The target is an aldehyde-activating protein from Pasteurellaceae: MKGKCLCGLVSISIPENKNVHACHCGNCVRWSGSPLFSLSYQQKLDISGEDFIQCYQSSEWAERAFCKKCGTHLYYHLLGTNNYELSAGLFCSENEFTLEQEIYIDSKPSFYYLGNNVPKLTEKEFLKTLGLI

The starting binder is a nanobody (VHH): QVQLVESGGGVVQPGRSLRLSCAASGFTFYVLRMGWYRQAPGKQRELVASINNVKNTINYADSVKGRFTISRDNSKNTMYLQMNSLKPEDTAVYYCAKKVVAFFESSLWYWGQGTQVTVSS

Predicted starting complex, target first:
């Protein structure tokens, strides 16, 4: 499946993936103006228009990428790895997406709720599902 | 499941050397930082030496530069601290630690139980 930024200068190709996560953490909400709806991807990205990508290192371990021309948010990238969280909106024209879960629900601003009937995990609960605590 | 186990501590005279080992098991996560920390009685835990996996750099506390060397053997999943020219002020419990990235905003520290190093005449 192929995703593109609003102006079309950047495109990203991945295998079909319909499982979307919603992250309500503070940095995701600040970056997106909303929860970040993302697709997890663990391989090197197949990108067209790479010269139009601007990255911002948002923490010691991560960068967030956007299109230089149109500002479309592309992905969160765990530095030093091939771990990416792609903006689901890049692929919106071609896929039946399913919201799989919400994470960092304890950080979610109070002014909205998602109506989907899916697991809604606090940070601690999410870390437990990963075997970290 | 995730474990860090220190070894190599003991009692030594000033000027002598010790080598600490930290064996890690159960780590399937990306390790952002790894290193050695120490805590003397009545003091806060302080960094001794660390490896930054993202920048591929090593950092030492000023008090140990030139005397201590951090290294690792990835094939054995083991980290080492070579401590030369030991001084009484190096007396502390030494902890190995790894900082892992959990997701987005979360990072976690894993700590060993510590090994005592005592430098005394």
């Amino acid at each position: 499946m192929k995703g593109k930024c609003l102006c079309g200068l950047v495109s990203i190709s991945i295998p079909e993936n319909k499982n979307v996560h919603a992250c309500h953490c503070g940095n995701c909400v600040r970056w997106s103006g909303s929860p970040l709806f993302s697709l997890s991807y663990q391989q090197k990205l197949d990108i067209s228009g790479e010269d139009f990508i601007q990255c911002y290192q948002s923490s010691e371990w991560a960068e967030r990428a956007f299109c230089k021309k149109c500002g479309t948010h592309l992905y969160y990238h765990l530095l030093g790895t091939n771990n990416y969280e792609l903006s689901a909106g890049l692929f919106c024209s071609e896929n039946e997406f399913t919201l799989e879960q919400e994470i960092y629900i304890d950080s979610k601003p109070s002014f909205y709720y998602l109506g989907n009937n899916v697991p809604k995990l606090t940070e601690k609960e999410f870390l437990k599902t990963l075997g970290l605590i | 499941q995730v474990q860090l186990v220190e070894s190599g501590g003991g009692v030594v005279q000033p000027g002598r050397s010790l080598r600490l080992s930290c064996a890690a098991s159960g780590f399937t996560f990306y390790v952002l930082r790894m290193g050695w920390y120490r805590q003397a009685p009545g003091k806060q835990r302080e960094l001794v030496a660390s490896i930054n996996n993202v920048k591929n750099t090593i950092n030492y506390a000023d008090s140990v530069k030139g005397r201590f060397t951090i290294s690792r053997d990835n094939s054995k999943n083991t980290m080492y601290l070579q401590m030369n020219s030991l001084k009484p002020e190096d007396t502390a419990v030494y902890y190995c630690a790894k900082k892992v990235v959990a997701f987005f905003e979360s990072s976690l520290w894993y700590w060993g139980q510590g090994t005592q190093v005592t430098v005394s005449s």

Numbering is sequential along each chain. The site includes the target's E60 and W61 loop, strand residues Y76, L78 and I103, a patch around N27, and the largely hydrophobic end of the chain from F126 to I133. The structures are predicted, and every binding outcome is computed from them, not measured.

Binder F103 rests against target E85, I103 and F126 and makes a backbone hydrogen bond to Y104, while binder E105 hydrogen-bonds to the backbone of target G26 and N27. Would F103M/E105D, in CDR3, hurt the binder's grip?

No, predicted binding holds steady. Methionine loses target I103, aspartate adds a bond to target N27, and the backbone bonds survive, which may explain the tolerance. Neither mutation is kept.

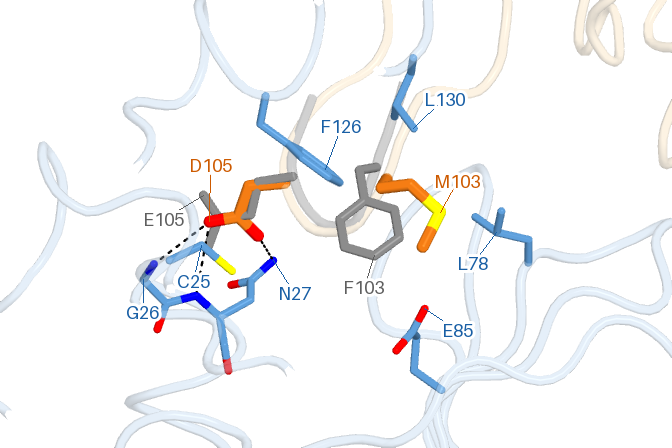
F103M/E105D near target G26, N27, E85 and F126, with old side chains gray, new ones orange and target residues blue. Dashes in these pictures mark polar contacts in a single prediction; the discussion ignores those that don't recur across predictions.

Gain, loss or no change from F29Y, where the CDR1 phenylalanine leans on target L132?

No real change is predicted. Tyrosine touches the same leucine, and its hydroxyl finds no steady partner here. The starting design remains the running best.

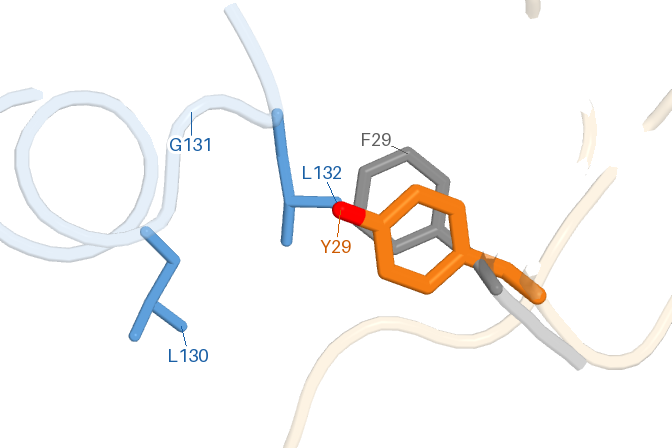
F29Y beside target L130, G131 and L132.

Binder F104 sits among target C23, C28, L36, Y76, E85, I103 and Y104, with backbone hydrogen bonds to W61 and Y76. What is the outcome of F104E?

Predicted binding is impaired, and the mutation is dropped. No reliable bound structure emerges, but burying a carboxylate in a mostly nonpolar pocket, close to acidic target E85, is probably costly.

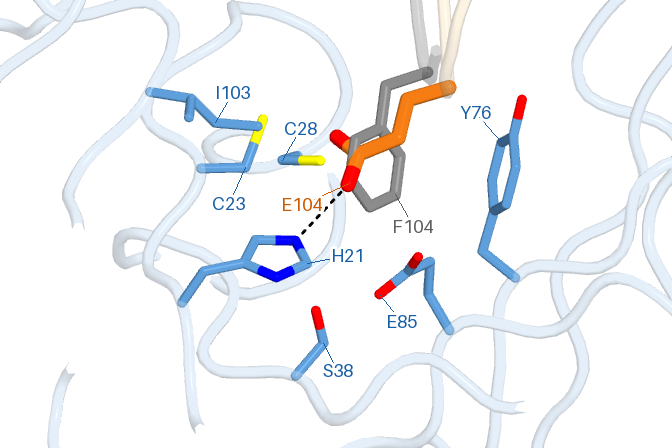
F104E among target C23, C28, Y76, E85 and I103.

Would L32R/F104V loosen the hold, given that binder L32 lies against target E60 and W61 and binder F104 fills that pocket?

Yes, binding is expected to weaken, and the pair is discarded. The binder cannot be placed with confidence. Valine may be too short for the pocket, or arginine may fit poorly beside target W61; this step cannot separate the two.

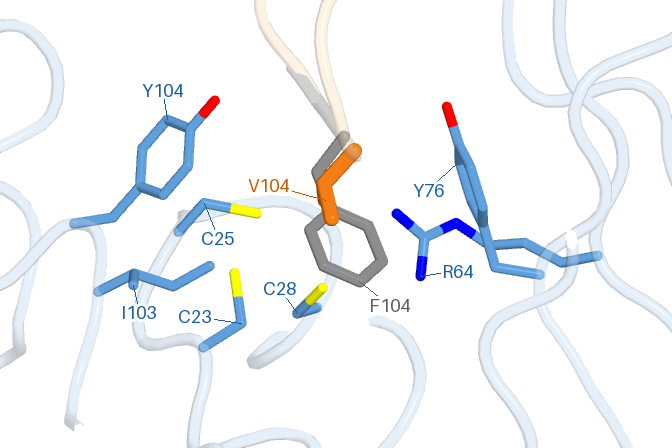
F104V among target C23, C28, Y76 and I103.

Binder Y30 contacts target L78 and T81, while binder S106 hydrogen-bonds to target Y104 and E123 and touches L127. Gain, loss or no change from Y30F/S106G?

A predicted loss, so neither is kept, and the binding geometry is again uncertain. Both mutations remove a hydroxyl, and glycine may also make CDR3 floppier, but either could be responsible.

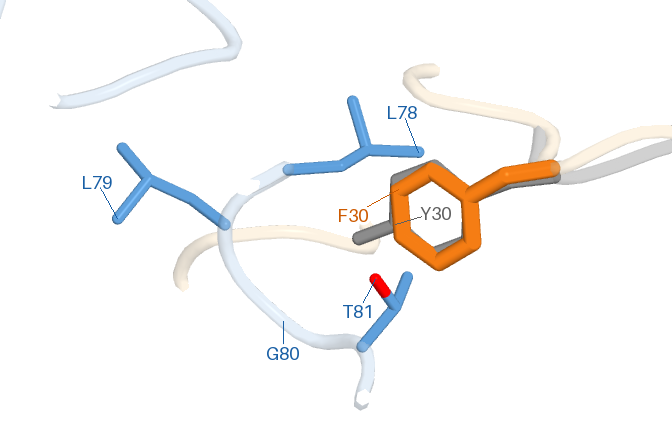
Y30F beside target L78, L79, G80 and T81.

How does binding fare with L108I, at a CDR3 leucine that nestles against target L127, L132 and I133?

It is modelled as essentially unchanged. Isoleucine gives up target I133 but holds the other two leucines, apparently enough hydrophobic contact. Despite small shifts elsewhere, the running best stays.

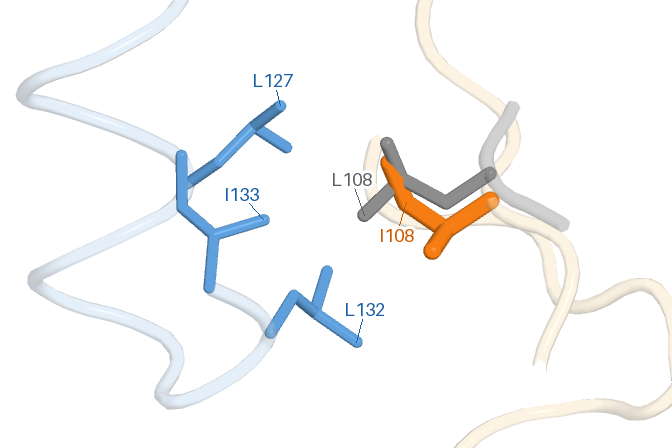
L108I against target L127, L132 and I133.

Binder R33, in CDR1, forms a salt bridge with target E60. Would reversing its charge with R33E hurt?

No, computed binding stays about level, and the mutation is not adopted. Two negative charges now sit close together, so the contacts do not explain the tolerance. Perhaps solvent screens this pair.

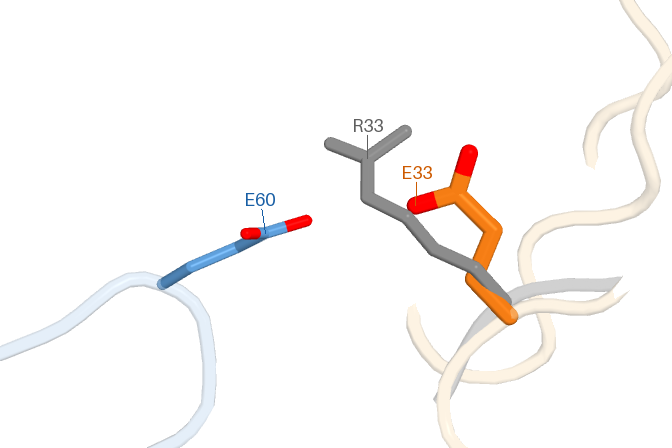
R33E next to target E60.

Gain, loss or no change from K99W, which replaces a CDR3 lysine that also forms a salt bridge with target E60?

No appreciable change is predicted, so it is set aside. Tryptophan lies against target E60 and W61, while binder L32 loses touch with E60. The new packing may roughly offset what is lost.

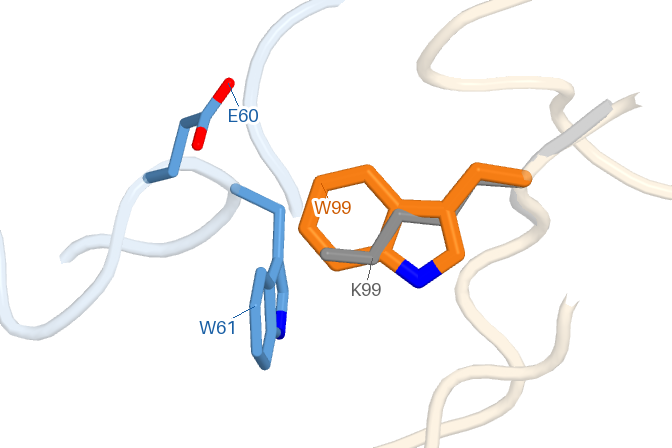
K99W beside target E60 and W61.

What comes of V54M, at a CDR2 valine touching target L79?

Predicted binding is much the same, and valine stays. Methionine reaches the same leucine while a few CDR3 contacts lapse, suggesting that extra length buys little here.

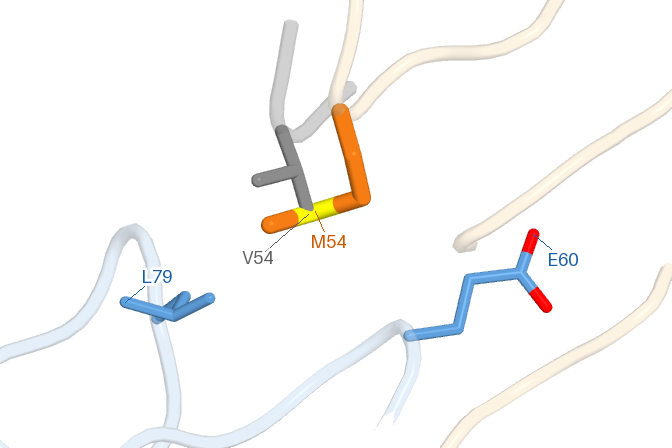
V54M near target E60 and L79.

Binder Y110 rests on target L132 and hydrogen-bonds to its backbone. Would Y110L weaken the grip?

No, binding is expected to hold, though the mutation is not kept. Leucine retains the packing without the bond. Some contacts fade elsewhere, but binder V2 gains a backbone hydrogen bond with target G131, possibly compensating.

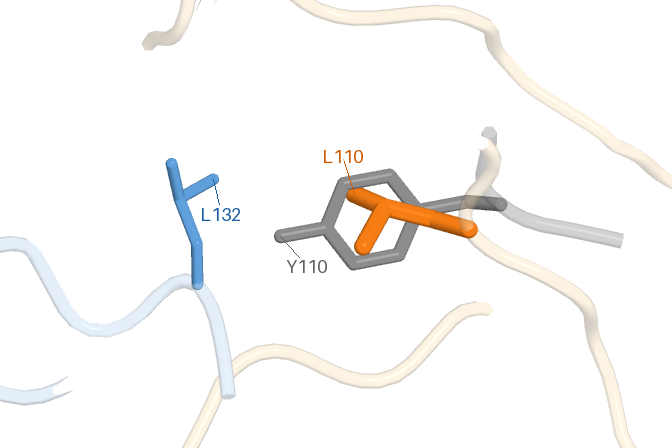
Y110L against target L132.

Gain, loss or no change from K99Q, which swaps the lysine paired with target E60 for a neutral amide?

A predicted gain, and K99Q enters the running best. Glutamine has no lasting contact with the target; binder F103 picks up target L78, and binder L108 loses target I133. These contacts do not readily explain the gain. Since tryptophan also removes the charge without benefit, glutamine may specifically suit the shape of CDR3.

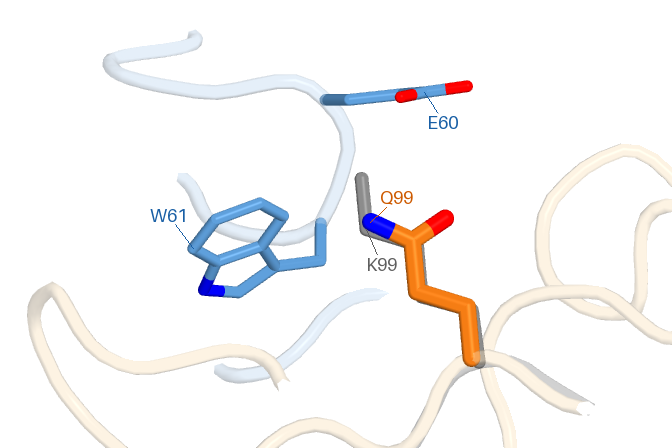
K99Q near target E60 and W61.

Binder N52, in CDR2, only grazes target E60, and binder Q99 has no steady partner on the target. What is the outcome of N52F/Q99L?

Modelled binding is impaired, so the running best stands. Phenylalanine presses on target E60, while leucine stays out of steady contact. A nonpolar ring may deprive the carboxylate of water, or losing glutamine may undo its benefit; neither effect is isolated.

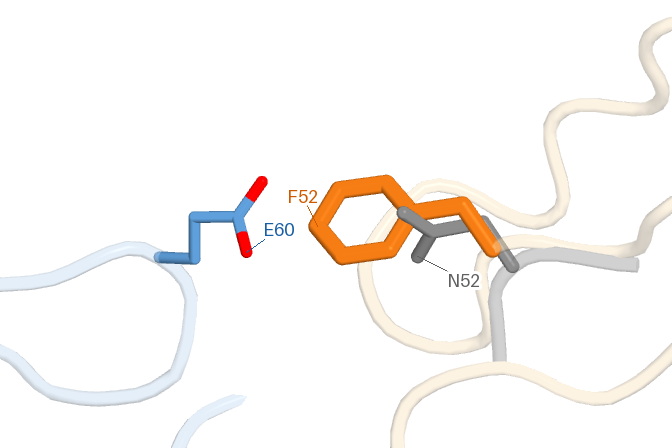
N52F beside target E60.

Would V101M hurt, where the binder's CDR3 valine sits against target W61?

Yes, predicted binding weakens, and valine is retained. Methionine still touches W61, but binder Y30 trades a bond to the target L79 backbone for one to N83, and binder F103 loses target E85. The longer side chain may be displacing its neighbours.

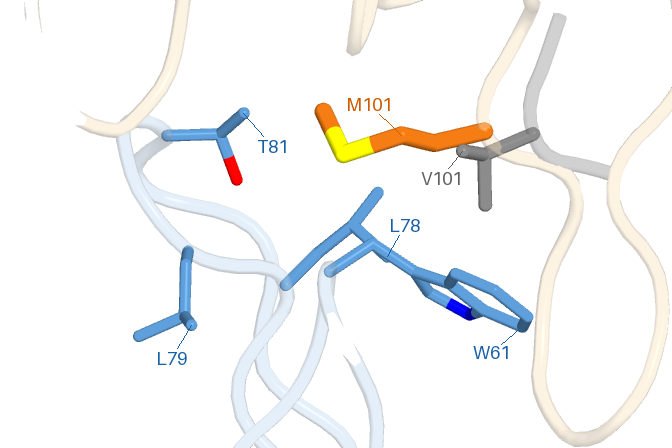
V101M among target W61, L78, L79 and T81.

Gain, loss or no change from S107V, at another CDR3 residue bordering target W61?

No clear change is computed, and serine stays. Valine keeps the contact, so either small side chain seems acceptable. Elsewhere, binder E105 gains a salt bridge with target R64 but loses its bond to the N27 backbone, among other exchanges.

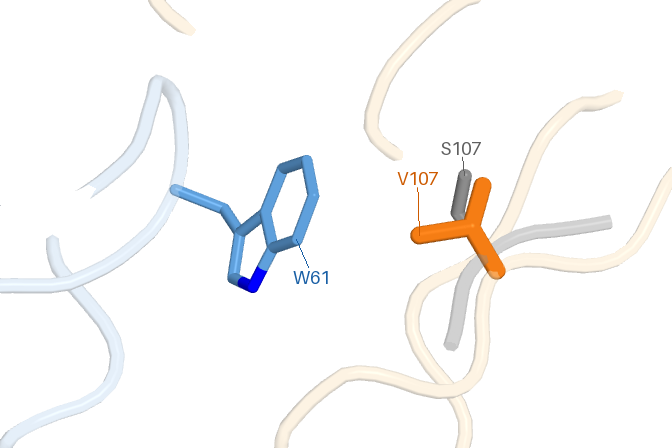
S107V against target W61.

With K99Q in place, binder F29 touches target L130 and L132. How does F29Y fare in this setting?

Predicted binding improves, and F29Y joins the running best. Tyrosine stays on target L132 and hydrogen-bonds to the G131 backbone, a plausible source of the gain. Among other shifts, binder N52 and E105 bond to target E60 and S58, respectively. The same mutation is neutral in the starting design, so its value appears to depend on K99Q.

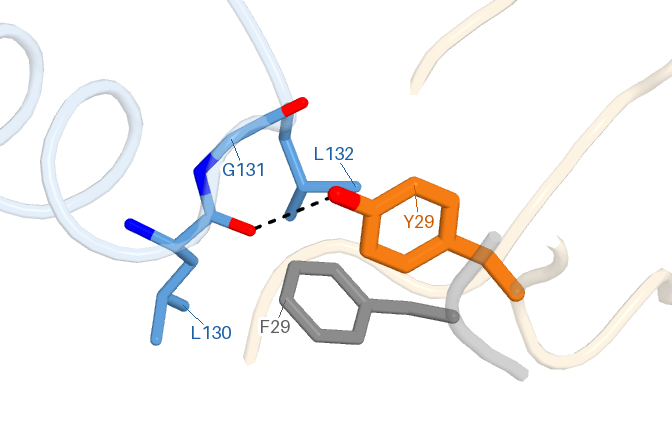
F29Y alongside target L130, G131 and L132.

Binder L32 now touches target W61, while binder F104 contacts target C23, C28, L36, Y76 and E85. Would L32N/F104L hurt the binder's grip?

No, it is predicted to improve it, and both mutations are kept. Asparagine stays against target W61 and hydrogen-bonds to E60, which binder N52 releases. Leucine packs only against target Y76 but preserves the backbone bonds to W61 and Y76. The amide may suit its acidic neighbour while leucine supplies enough nonpolar bulk, though neither can be credited alone.

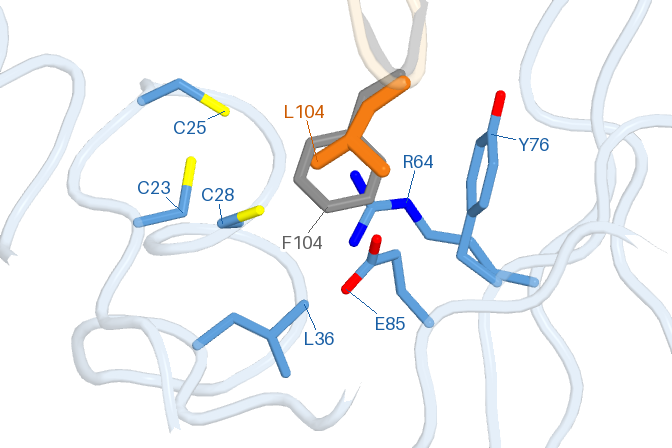
F104L among target C23, C28, L36, Y76 and E85.

The best design overall carries F29Y/L32N/K99Q/F104L, has a confidently modelled interface, and is predicted to bind far better than the start: QVQLVESGGGVVQPGRSLRLSCAASGFTYYVNRMGWYRQAPGKQRELVASINNVKNTINYADSVKGRFTISRDNSKNTMYLQMNSLKPEDTAVYYCAKQVVAFLESSLWYWGQGTQVTVSS

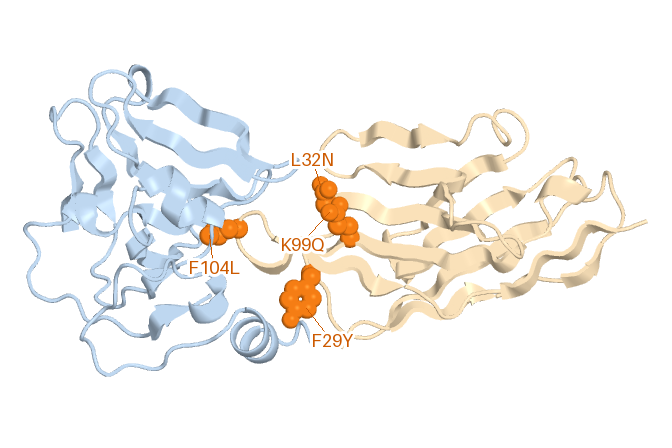
The final complex, with the target pale blue, the binder pale orange and side chains that differ from the start as orange spheres.

What does this target want from a binder?

The predictions favor an interface carried by CDR3 and supported by CDR1. Binder position 104 suits a sizeable nonpolar residue, leucine or phenylalanine, with backbone bonds to target W61 and Y76. Hydrophobic side chains at binder 103 and 108 cover target F126 and L132, a compact valine at binder 101 meets target W61, and an acidic residue at binder 105 bonds around target N27. The favored binder also has glutamine at 99, tyrosine at 29 reaching the backbone of the target's tail, and asparagine at 32 facing target E60, the last tested only together with leucine at 104.

The predictions argue against glutamate at binder 104, methionine at 101, and the pairs L32R/F104V, Y30F/S106G and N52F/Q99L. They give little reason to chase salt bridges with target E60, since either starting bridge can go without a computed penalty.